# Designing a nanobody against a UspA domain-containing protein

The target was a UspA domain-containing protein from Bacteria division TA06: MTILLALSTTRESKHGVEYALSRAAEADAELVSLFVVDRNIAASLFGQLMDAGFVGEKVGRDLEGTILKDYAARGRRRLEAIASAAGERGIRLRTELVEGNFAEETLRTMEEVGADLIILMRAERSQLSRLLFGSAVNQVRELAICPVEIVEES

The starting binder was a nanobody: QVQLQESGGGLVQPGGSLTLSCAASGYTDNTIFMGWFRQAPGKENEGVAAISVEIDTPTYADSVKGRFTISRDNAKDTVYLRMNSLKPEDTAIYYCASVDFDEDERRIKIYWGQGTQVTVSS

Structure prediction before any mutation:
């Protein structure tokens, strides 16, 4: 049995990670943890930084590249923490980090690894984040070939 | 809350050098960049240099590339801007800035220092 945990936020999420680890332990499943560096978040950051006064389109491209690398590094750090927690429990774990659209990369990884369950973690803090997460969840639920569980992070 | 205190400004002749310092505290996990902005009289505020917090990669405005260097000292929570080959057009108030990104709101928040005057005149 293979469980896919899909993440796109850099914030710590003790509850959601503990849920996924417990789910994998109970099922004697392999856990695949995916972090998606979401291009829409990076593009939003770039646009706002340009509006704040970073000059020139060339400088802006260097900055965008740095934002993506920074986010990827943060995502890698989060995956390493999950791998450490999984190792302490004897849970078989793989990690993947990709750049792309969250729902699309989650579904692609589901097919690649043959996931029997997808776990998504919900941020519930703002109206915007709820709308964007809900849209991504709807897309995953419609196209997934396995069950999808949503875990509250708070 | 992020608190920023600049120092190191002053009067120099063209071709001279200065190093600005920014003592910083109150960072969060949301802090993505630290950097320097400047505002010359009658001009827009402009970004001069930034350094990413996670990977320490610098970015520079074209007007200062090769002349200015941004760096951090994590042990002292200090950001530096080393300014060489200064020109009259570098005259401005220089602000230390910390940039947070709220992933939830998808908005940046910029925290500013008080500013330090740099004057380059012959």
């Amino acid at each position: 049995m293979t469980i896919l945990l899909a993440l796109s936020t850099t914030r710590e999420s003790k509850h959601g990670v503990e849920y996924a680890l417990s789910r994998a332990a109970e099922a004697d499943a392999e856990l695949v943890s995916l972090f998606v560096v979401d291009r829409n978040i990076a593009a939003s950051l770039f646009g706002q930084l340009m509006d704040a006064g970073f000059v020139g389109e060339k400088v802006g491209r260097d900055l965008e590249g740095t934002i993506l690398k920074d986010y990827a590094a943060r995502g890698r750090r989060r995956l390493e923490a999950i791998a450490s927690a999984a190792g302490e429990r004897g849970i078989r774990l793989r990690t993947e980090l990709v750049e792309g659209n969250f729902a699309e990369e989650t579904l692609r990884t589901m097919e690649e690894v043959g996931a029997d369950l997808i776990i998504l973690m919900r941020a519930e803090r703002s109206q915007l984040s709820r709308l964007l997460f809900g849209s991504a969840v709807n897309q995953v639920r419609e196209l997934a070939i396995c069950p999808v569980e949503i875990v509250e992070e708070s | 809350q992020v608190q920023l205190q600049e120092s190191g400004g002053g009067l120099v002749q063209p071709g001279g050098s200065l190093t600005l310092s920014c003592a910083a505290s109150g960072y969060t996990d949301n802090t993505i960049f630290m950097g320097w902005f400047r505002q010359a009289p009658g001009k827009e505020n402009e970004g001069v240099a930034a350094i990413s917090v996670e990977i320490d990669t610098p970015t520079y405005a074209d007007s200062v590339k090769g002349r200015f260097t941004i760096s951090r000292d994590n042990a002292k929570d200090t950001v530096y801007l080393r300014m060489n080959s200064l020109k009259p057009e570098d005259t401005a108030i220089y602000y230390c800035a910390s940039v947070d990104f709220d992933e939830d709101e998808r908005r940046i928040k910029i925290y500013w220092g008080q500013g330090t005057q740099v004057t380059v005149s012959s």

The site combined a helical surface, including target L45, L49, I67, D70 and R74, with loops around target T10, F54 and R125. The nanobody met it with all three CDR loops and some framework residues. Numbering runs sequentially along each chain rather than following an antibody scheme, and all mutations were in the binder. Every structure and binding outcome here was computed, not measured.

## 1. I32T and I55T

Together, I32T in CDR1 and I55T in CDR2 left predicted affinity about level. The smaller T32 only grazed target L45, where isoleucine had packed. T55 stayed against target K69 and D70 and added a hydrogen bond to D70. The effects may have cancelled or both been small. The starting design remained the running best.

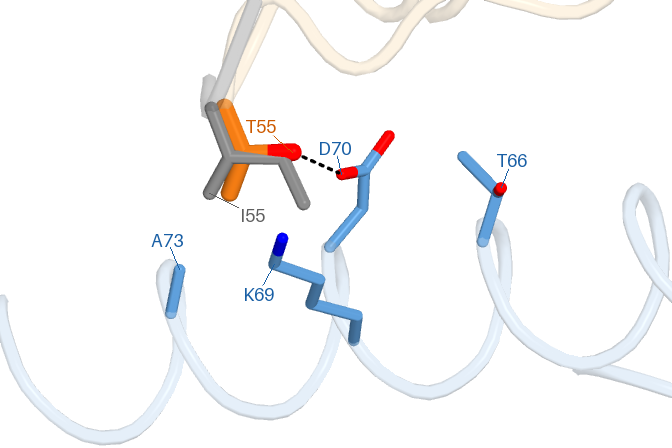
I55T beside target K69 and D70, with the old side chain gray, the new one orange and target residues blue. Each close-up shows one of several predicted models, with close polar atoms joined by dashes; only those that persist from model to model count as bonds in the text.

## 2. F33Y and E54D

Combining F33Y in CDR1 with E54D in CDR2 was predicted to impair binding severely. F33 had rested on target L49, L63, T66 and I67, while E54 had formed a salt bridge with target R77. The candidate could not be placed reliably on the target, so its contacts offered no explanation. It was discarded.

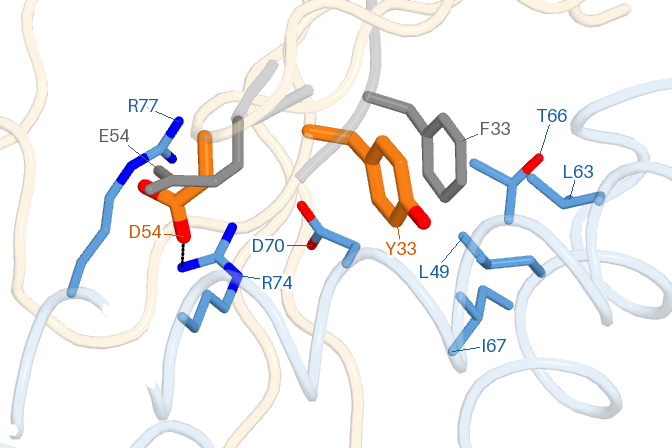
F33Y and E54D with target L49, L63, I67, R74 and R77.

## 3. S52N and E54W

With S52N and E54W, both in CDR2, predicted affinity fell sharply. S52 had only brushed target T66 and D70. Tryptophan at 54 removed the charge that had paired with target R77 and added bulk, a plausible cause, but the modelled complex was too uncertain to separate the mutations. Neither was kept.

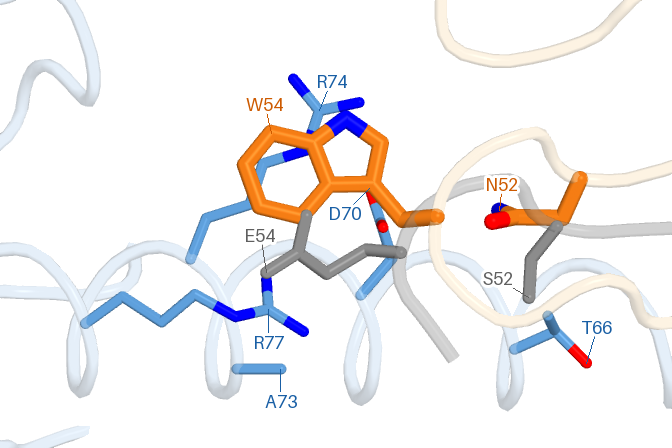
S52N and E54W near target T66, D70, R74 and R77.

## 4. E103F

E103F in CDR3 made little difference to predicted affinity. Glutamate had hydrogen-bonded to target T10 and Y71, whereas phenylalanine packed against both and reached target I41 and L45. Nonpolar contact apparently compensated for the lost hydrogen bonds. The running best was unchanged.

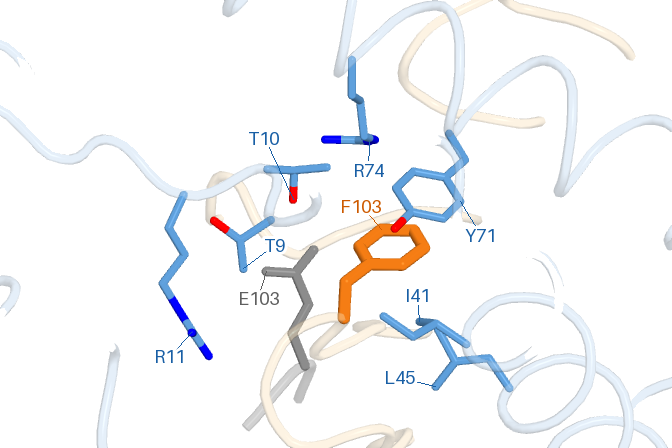
E103F among target T10, I41, L45 and Y71.

## 5. F33Y

On its own, F33Y was predicted to impair binding. Tyrosine touched the same target residues as phenylalanine, L49, L63, T66 and I67, but its hydroxyl gained no hydrogen bond to the target. Burying an unpaired polar group may explain the cost, and the mutation was dropped. The loss was smaller than in candidate 2, suggesting that E54D had contributed there.

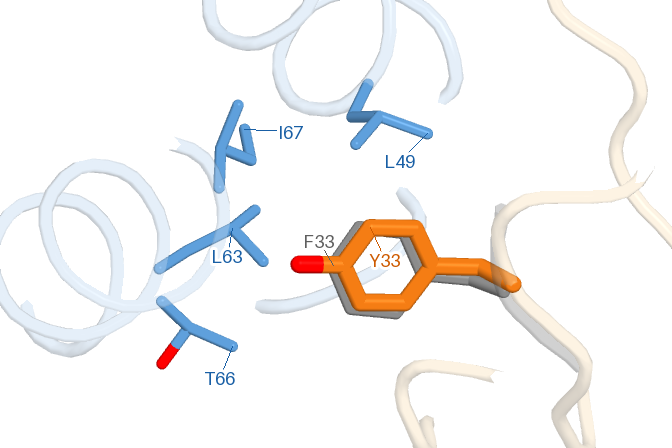
F33Y against target L49, L63, T66 and I67.

## 6. E103D

Predicted affinity rose with E103D. The shorter acid gave up target Y71 but kept its hydrogen bonds to the side chain and backbone of target T10. Elsewhere, binder E54 gained a salt bridge with target R74, and binder E105 and R106 formed hydrogen bonds to target S126 and S44, respectively. Aspartate may have held T10 while letting CDR3 settle more comfortably. This candidate became the running best.

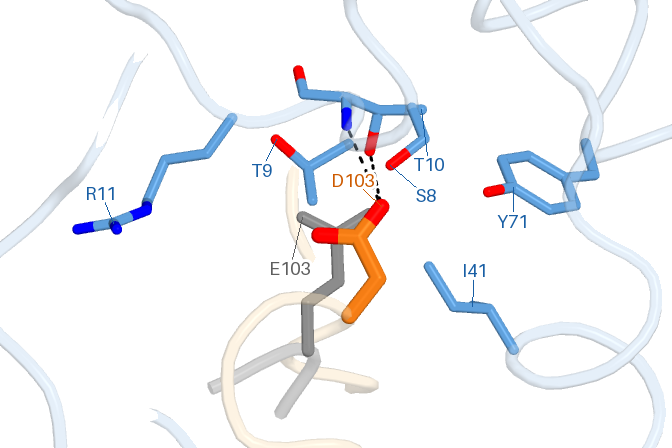
E103D beside target T9, T10 and Y71.

## 7. E54Q

E54Q was predicted to impair binding greatly. Glutamine preserved the packing on target A73 and R74 and the backbone hydrogen bond to target D70. However, the salt bridges with target R74 and R77 gave way to a neutral hydrogen bond with R77. Because the side chains are nearly the same shape, charge was the likely difference. E54 was retained.

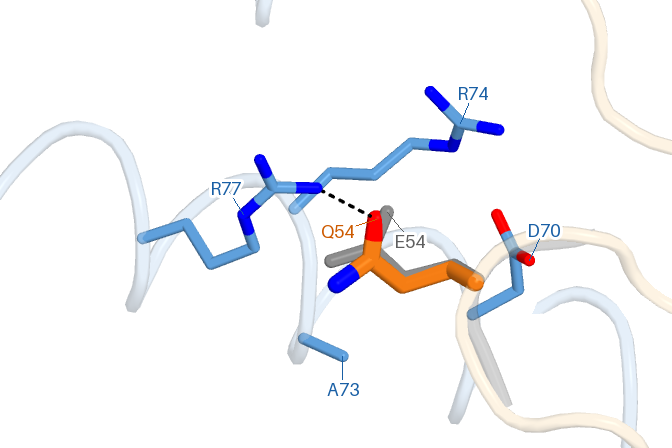
E54Q with target D70, A73, R74 and R77.

## 8. D104N

Predicted affinity held roughly steady after D104N in CDR3. Aspartate had paired with target R11 but also sat near the negatively charged target E153. Asparagine shed both interactions and hydrogen-bonded to target T9. Losing attraction and repulsion together may have evened out, and the mutation was not adopted.

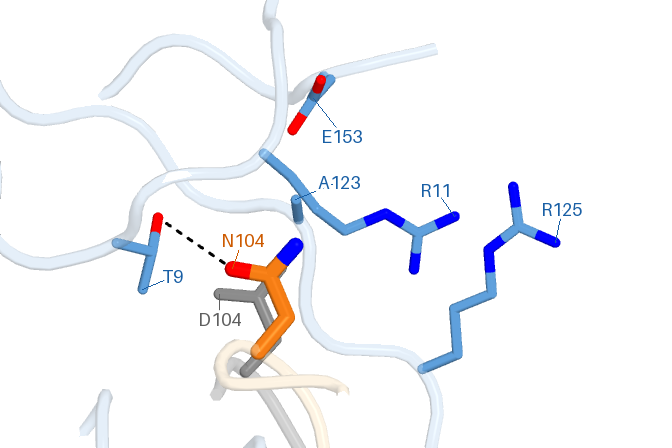
D104N near target T9, R11 and E153.

## 9. N30D and I108V

N30D in CDR1 and I108V in CDR3 were jointly predicted to improve binding. N30 had lacked a stable partner, whereas D30 formed a salt bridge with target R11. Like isoleucine, V108 packed against target Q48 and hydrogen-bonded to it through the backbone. Binder D102 also gained a salt bridge with target R125. Neither mutation could be credited alone, and both entered the running best.

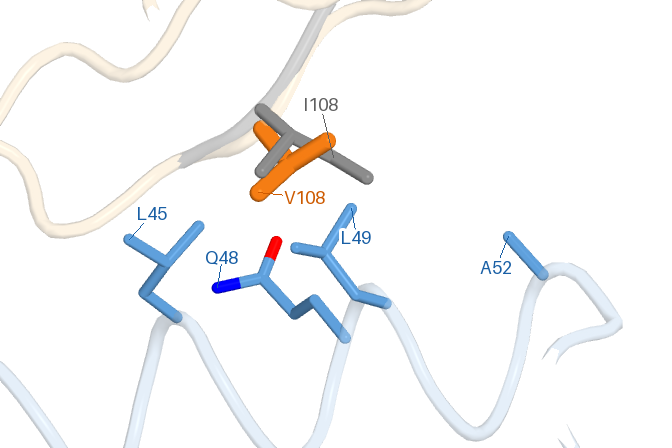
I108V beside target L45, Q48 and L49.

## 10. R106N

R106N in CDR3 lowered predicted affinity. Arginine had lain against target I41, S44 and L132. Asparagine still made hydrogen bonds to target S44 and Q48 but lost that packing. Arginine's long hydrocarbon stem probably mattered for covering this partly nonpolar surface, and R106 stayed.

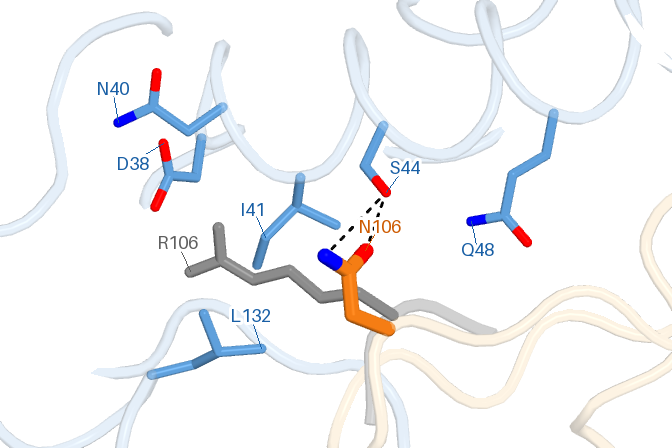
R106N with target I41, S44, Q48 and L132.

## 11. I55V

I55V had no clear effect on predicted binding. Valine packed on target K69 and D70 just as isoleucine had, suggesting that the extra carbon contributed little. The running best kept I55.

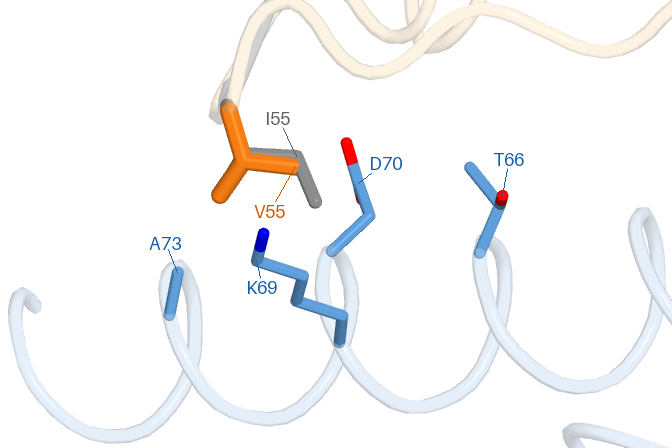
I55V against target K69 and D70.

## 12. D29E and F101M

Predicted affinity fell when D29E in CDR1 was paired with F101M in CDR3. E29 kept the backbone hydrogen bond to target R74 and avoided a like-charge encounter with target E12. Methionine left the target I41 and L45 surface that phenylalanine had covered, touching target T10 and Y71 instead. Binder D102 also lost its salt bridges with target R11 and R125. Poorer hydrophobic packing was a plausible cause, though not an isolated one. Both mutations were set aside.

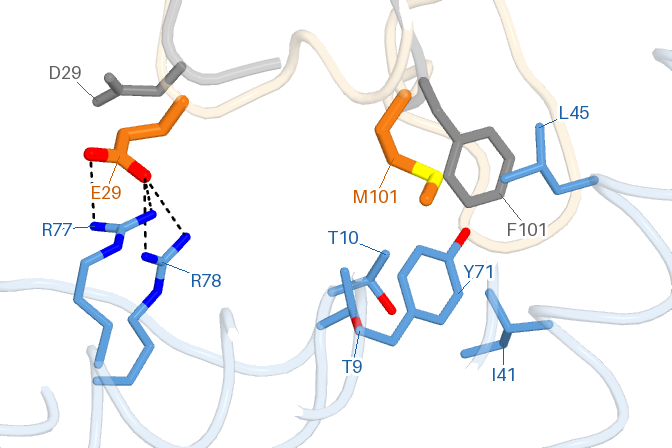
D29E and F101M with target T10, I41, L45 and Y71.

## 13. I32W

I32W was predicted to improve binding. Isoleucine had touched target L45 and R74, and the broad indole ring kept both while extending to target T10 and Y71. It likely filled space that smaller side chains had left open, linking the helical surface to the neighbouring loop. W32 joined the running best.

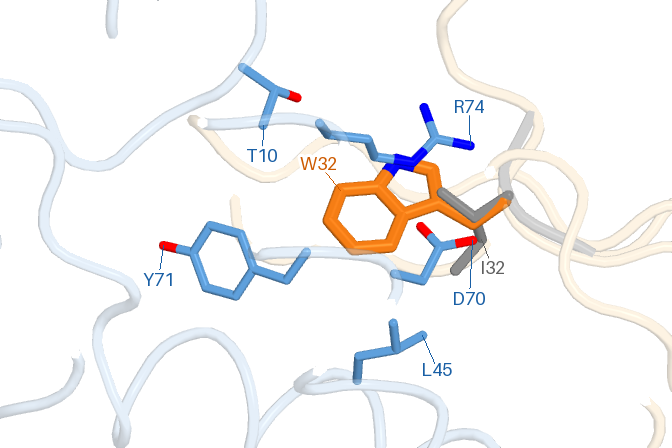
I32W among target T10, L45, Y71 and R74.

## 14. F33S

With F33S, predicted affinity declined. Serine made no lasting contact with the target, giving up the packing on L49, L63, T66 and I67. Together with the tyrosine result, this suggested that the patch favored a large, wholly nonpolar side chain. F33 remained.

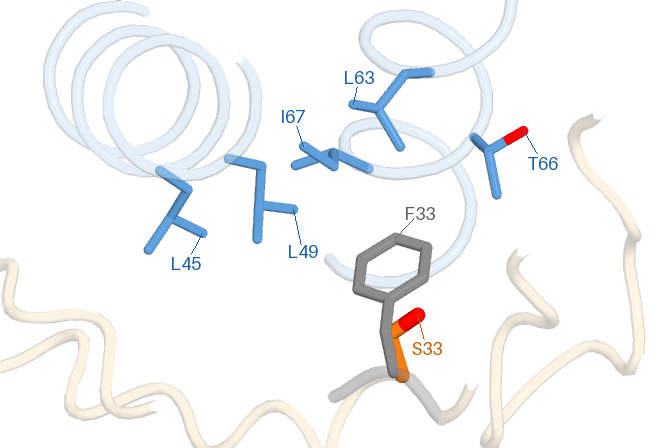
F33S facing target L49, L63, T66 and I67.

## 15. D103Y and D104N

The CDR3 pair D103Y and D104N was predicted to impair binding. Tyrosine abandoned the hydrogen bonds to target T10, bonding to target S8 and packing on target T9 and I41. N104 lost aspartate's contacts with target T9 and R11 and rested against target R125. D104N had been neutral in an earlier background, casting suspicion on D103Y, although removing adjacent acids together could also have mattered. Neither was carried forward.

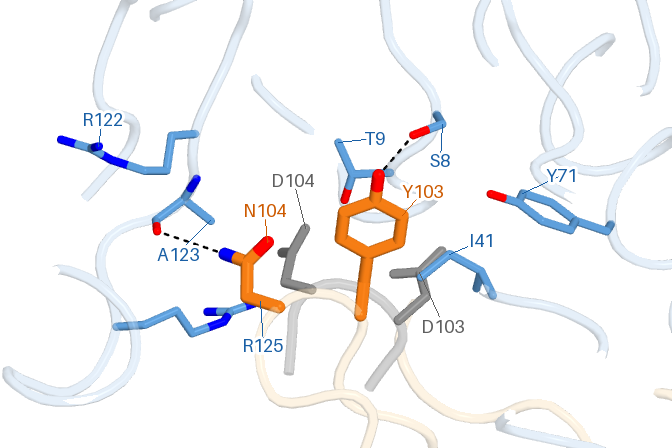
D103Y and D104N near target S8, T9, I41 and R125.

## 16. D30R

Reversing a charge with D30R left predicted affinity essentially unchanged. The salt bridge with target R11 gave way to neighbouring positive charges, with no evident penalty. That bridge therefore seemed to contribute little, weakening it as an explanation for candidate 9. The running best kept D30.

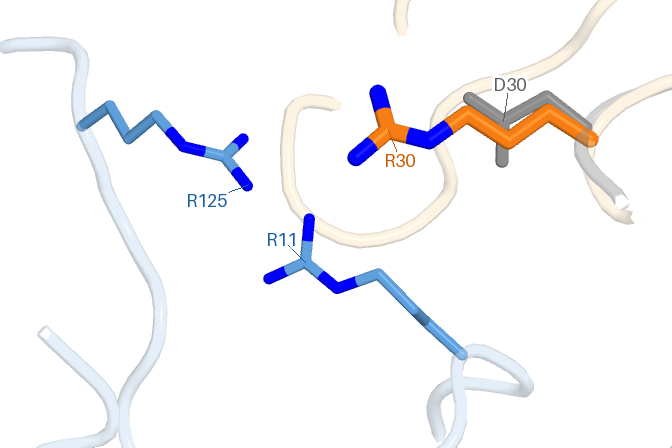
D30R near target R11 and R125.

## 17. T59I

Predicted binding was much the same with T59I in CDR2. Threonine had packed on target D62 and L63, and isoleucine shifted to target L63 and T66. One modest contact seemed to substitute for another, and the mutation was not taken up.

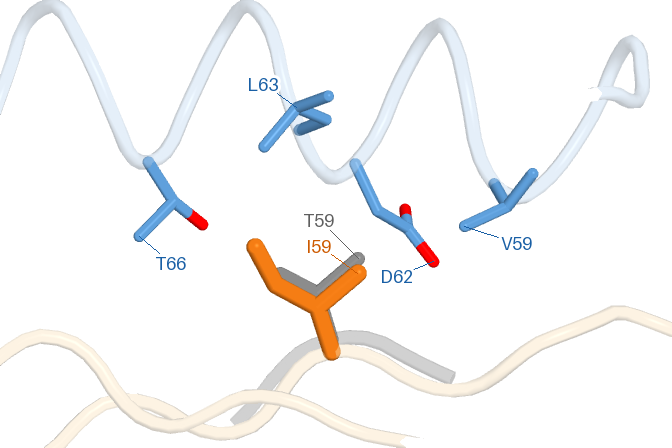
T59I beside target D62, L63 and T66.

## 18. T59N and R106T

T59N with R106T brought a steep fall in predicted affinity. N59 hydrogen-bonded to target T66 and the backbone of target D62. T106 kept target I41 and Q48 and reached target S126 and L128, but lost target S44 and L132. Meanwhile, binder W32 moved off target Y71 and R74, and binder D29 lost its hydrogen bond to R74. The new polar contacts apparently could not offset this wider rearrangement. Shortening residue 106 had been costly before, but T59N's share was unknown. The pair was rejected.

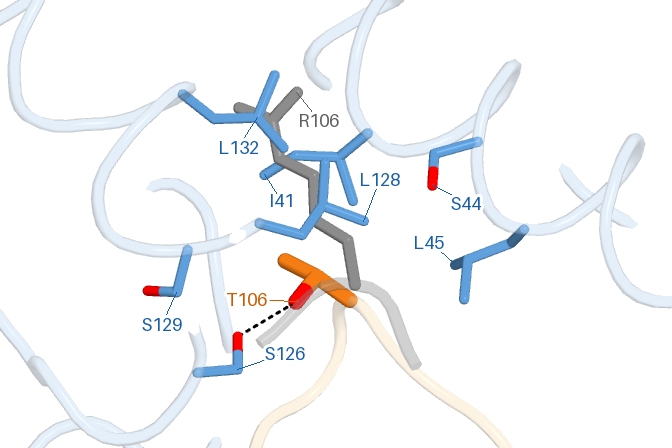
R106T with target I41, S44, S126, L128 and L132.

## What this target wants from a binder

The best design overall was candidate 13, carrying N30D, I32W, E103D and I108V. Its predicted affinity was far above that of the starting nanobody, and its interface was modelled with confidence.

Its sequence was: QVQLQESGGGLVQPGGSLTLSCAASGYTDDTWFMGWFRQAPGKENEGVAAISVEIDTPTYADSVKGRFTISRDNAKDTVYLRMNSLKPEDTAIYYCASVDFDDDERRVKIYWGQGTQVTVSS

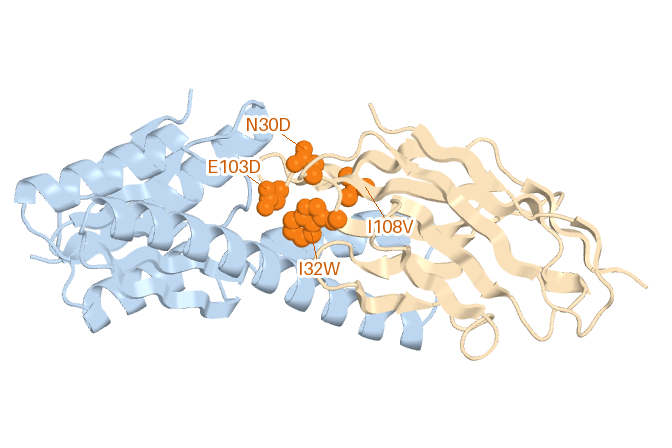
The final complex, with the target pale blue, the binder pale orange and side chains that differ from the start as orange spheres.

The predictions favored large, ring-bearing side chains on the helical surface: binder W32 across target T10, L45, Y71 and R74, and binder F33 on target L49, L63, T66 and I67. Binder F101 on target I41 and L45 fitted this pattern, though it was changed only in a pair. Binder framework residues F37, G47 and A50 met the target loop at G53 and F54 but were never varied.

Around that core, the predictions favored glutamate at binder 54 beside target R74 and R77, a short aspartate at binder 103 bonded to target T10, and a long arginine at binder 106 along target I41, S44 and L132. Binder positions 30, 55, 59 and 104 each tolerated at least one substitution without benefit.

The changes to avoid, by these predictions, were adding a hydroxyl to or shrinking binder F33, neutralizing binder E54, and shortening binder R106. A new hydrogen bond or salt bridge did not by itself signal better predicted binding.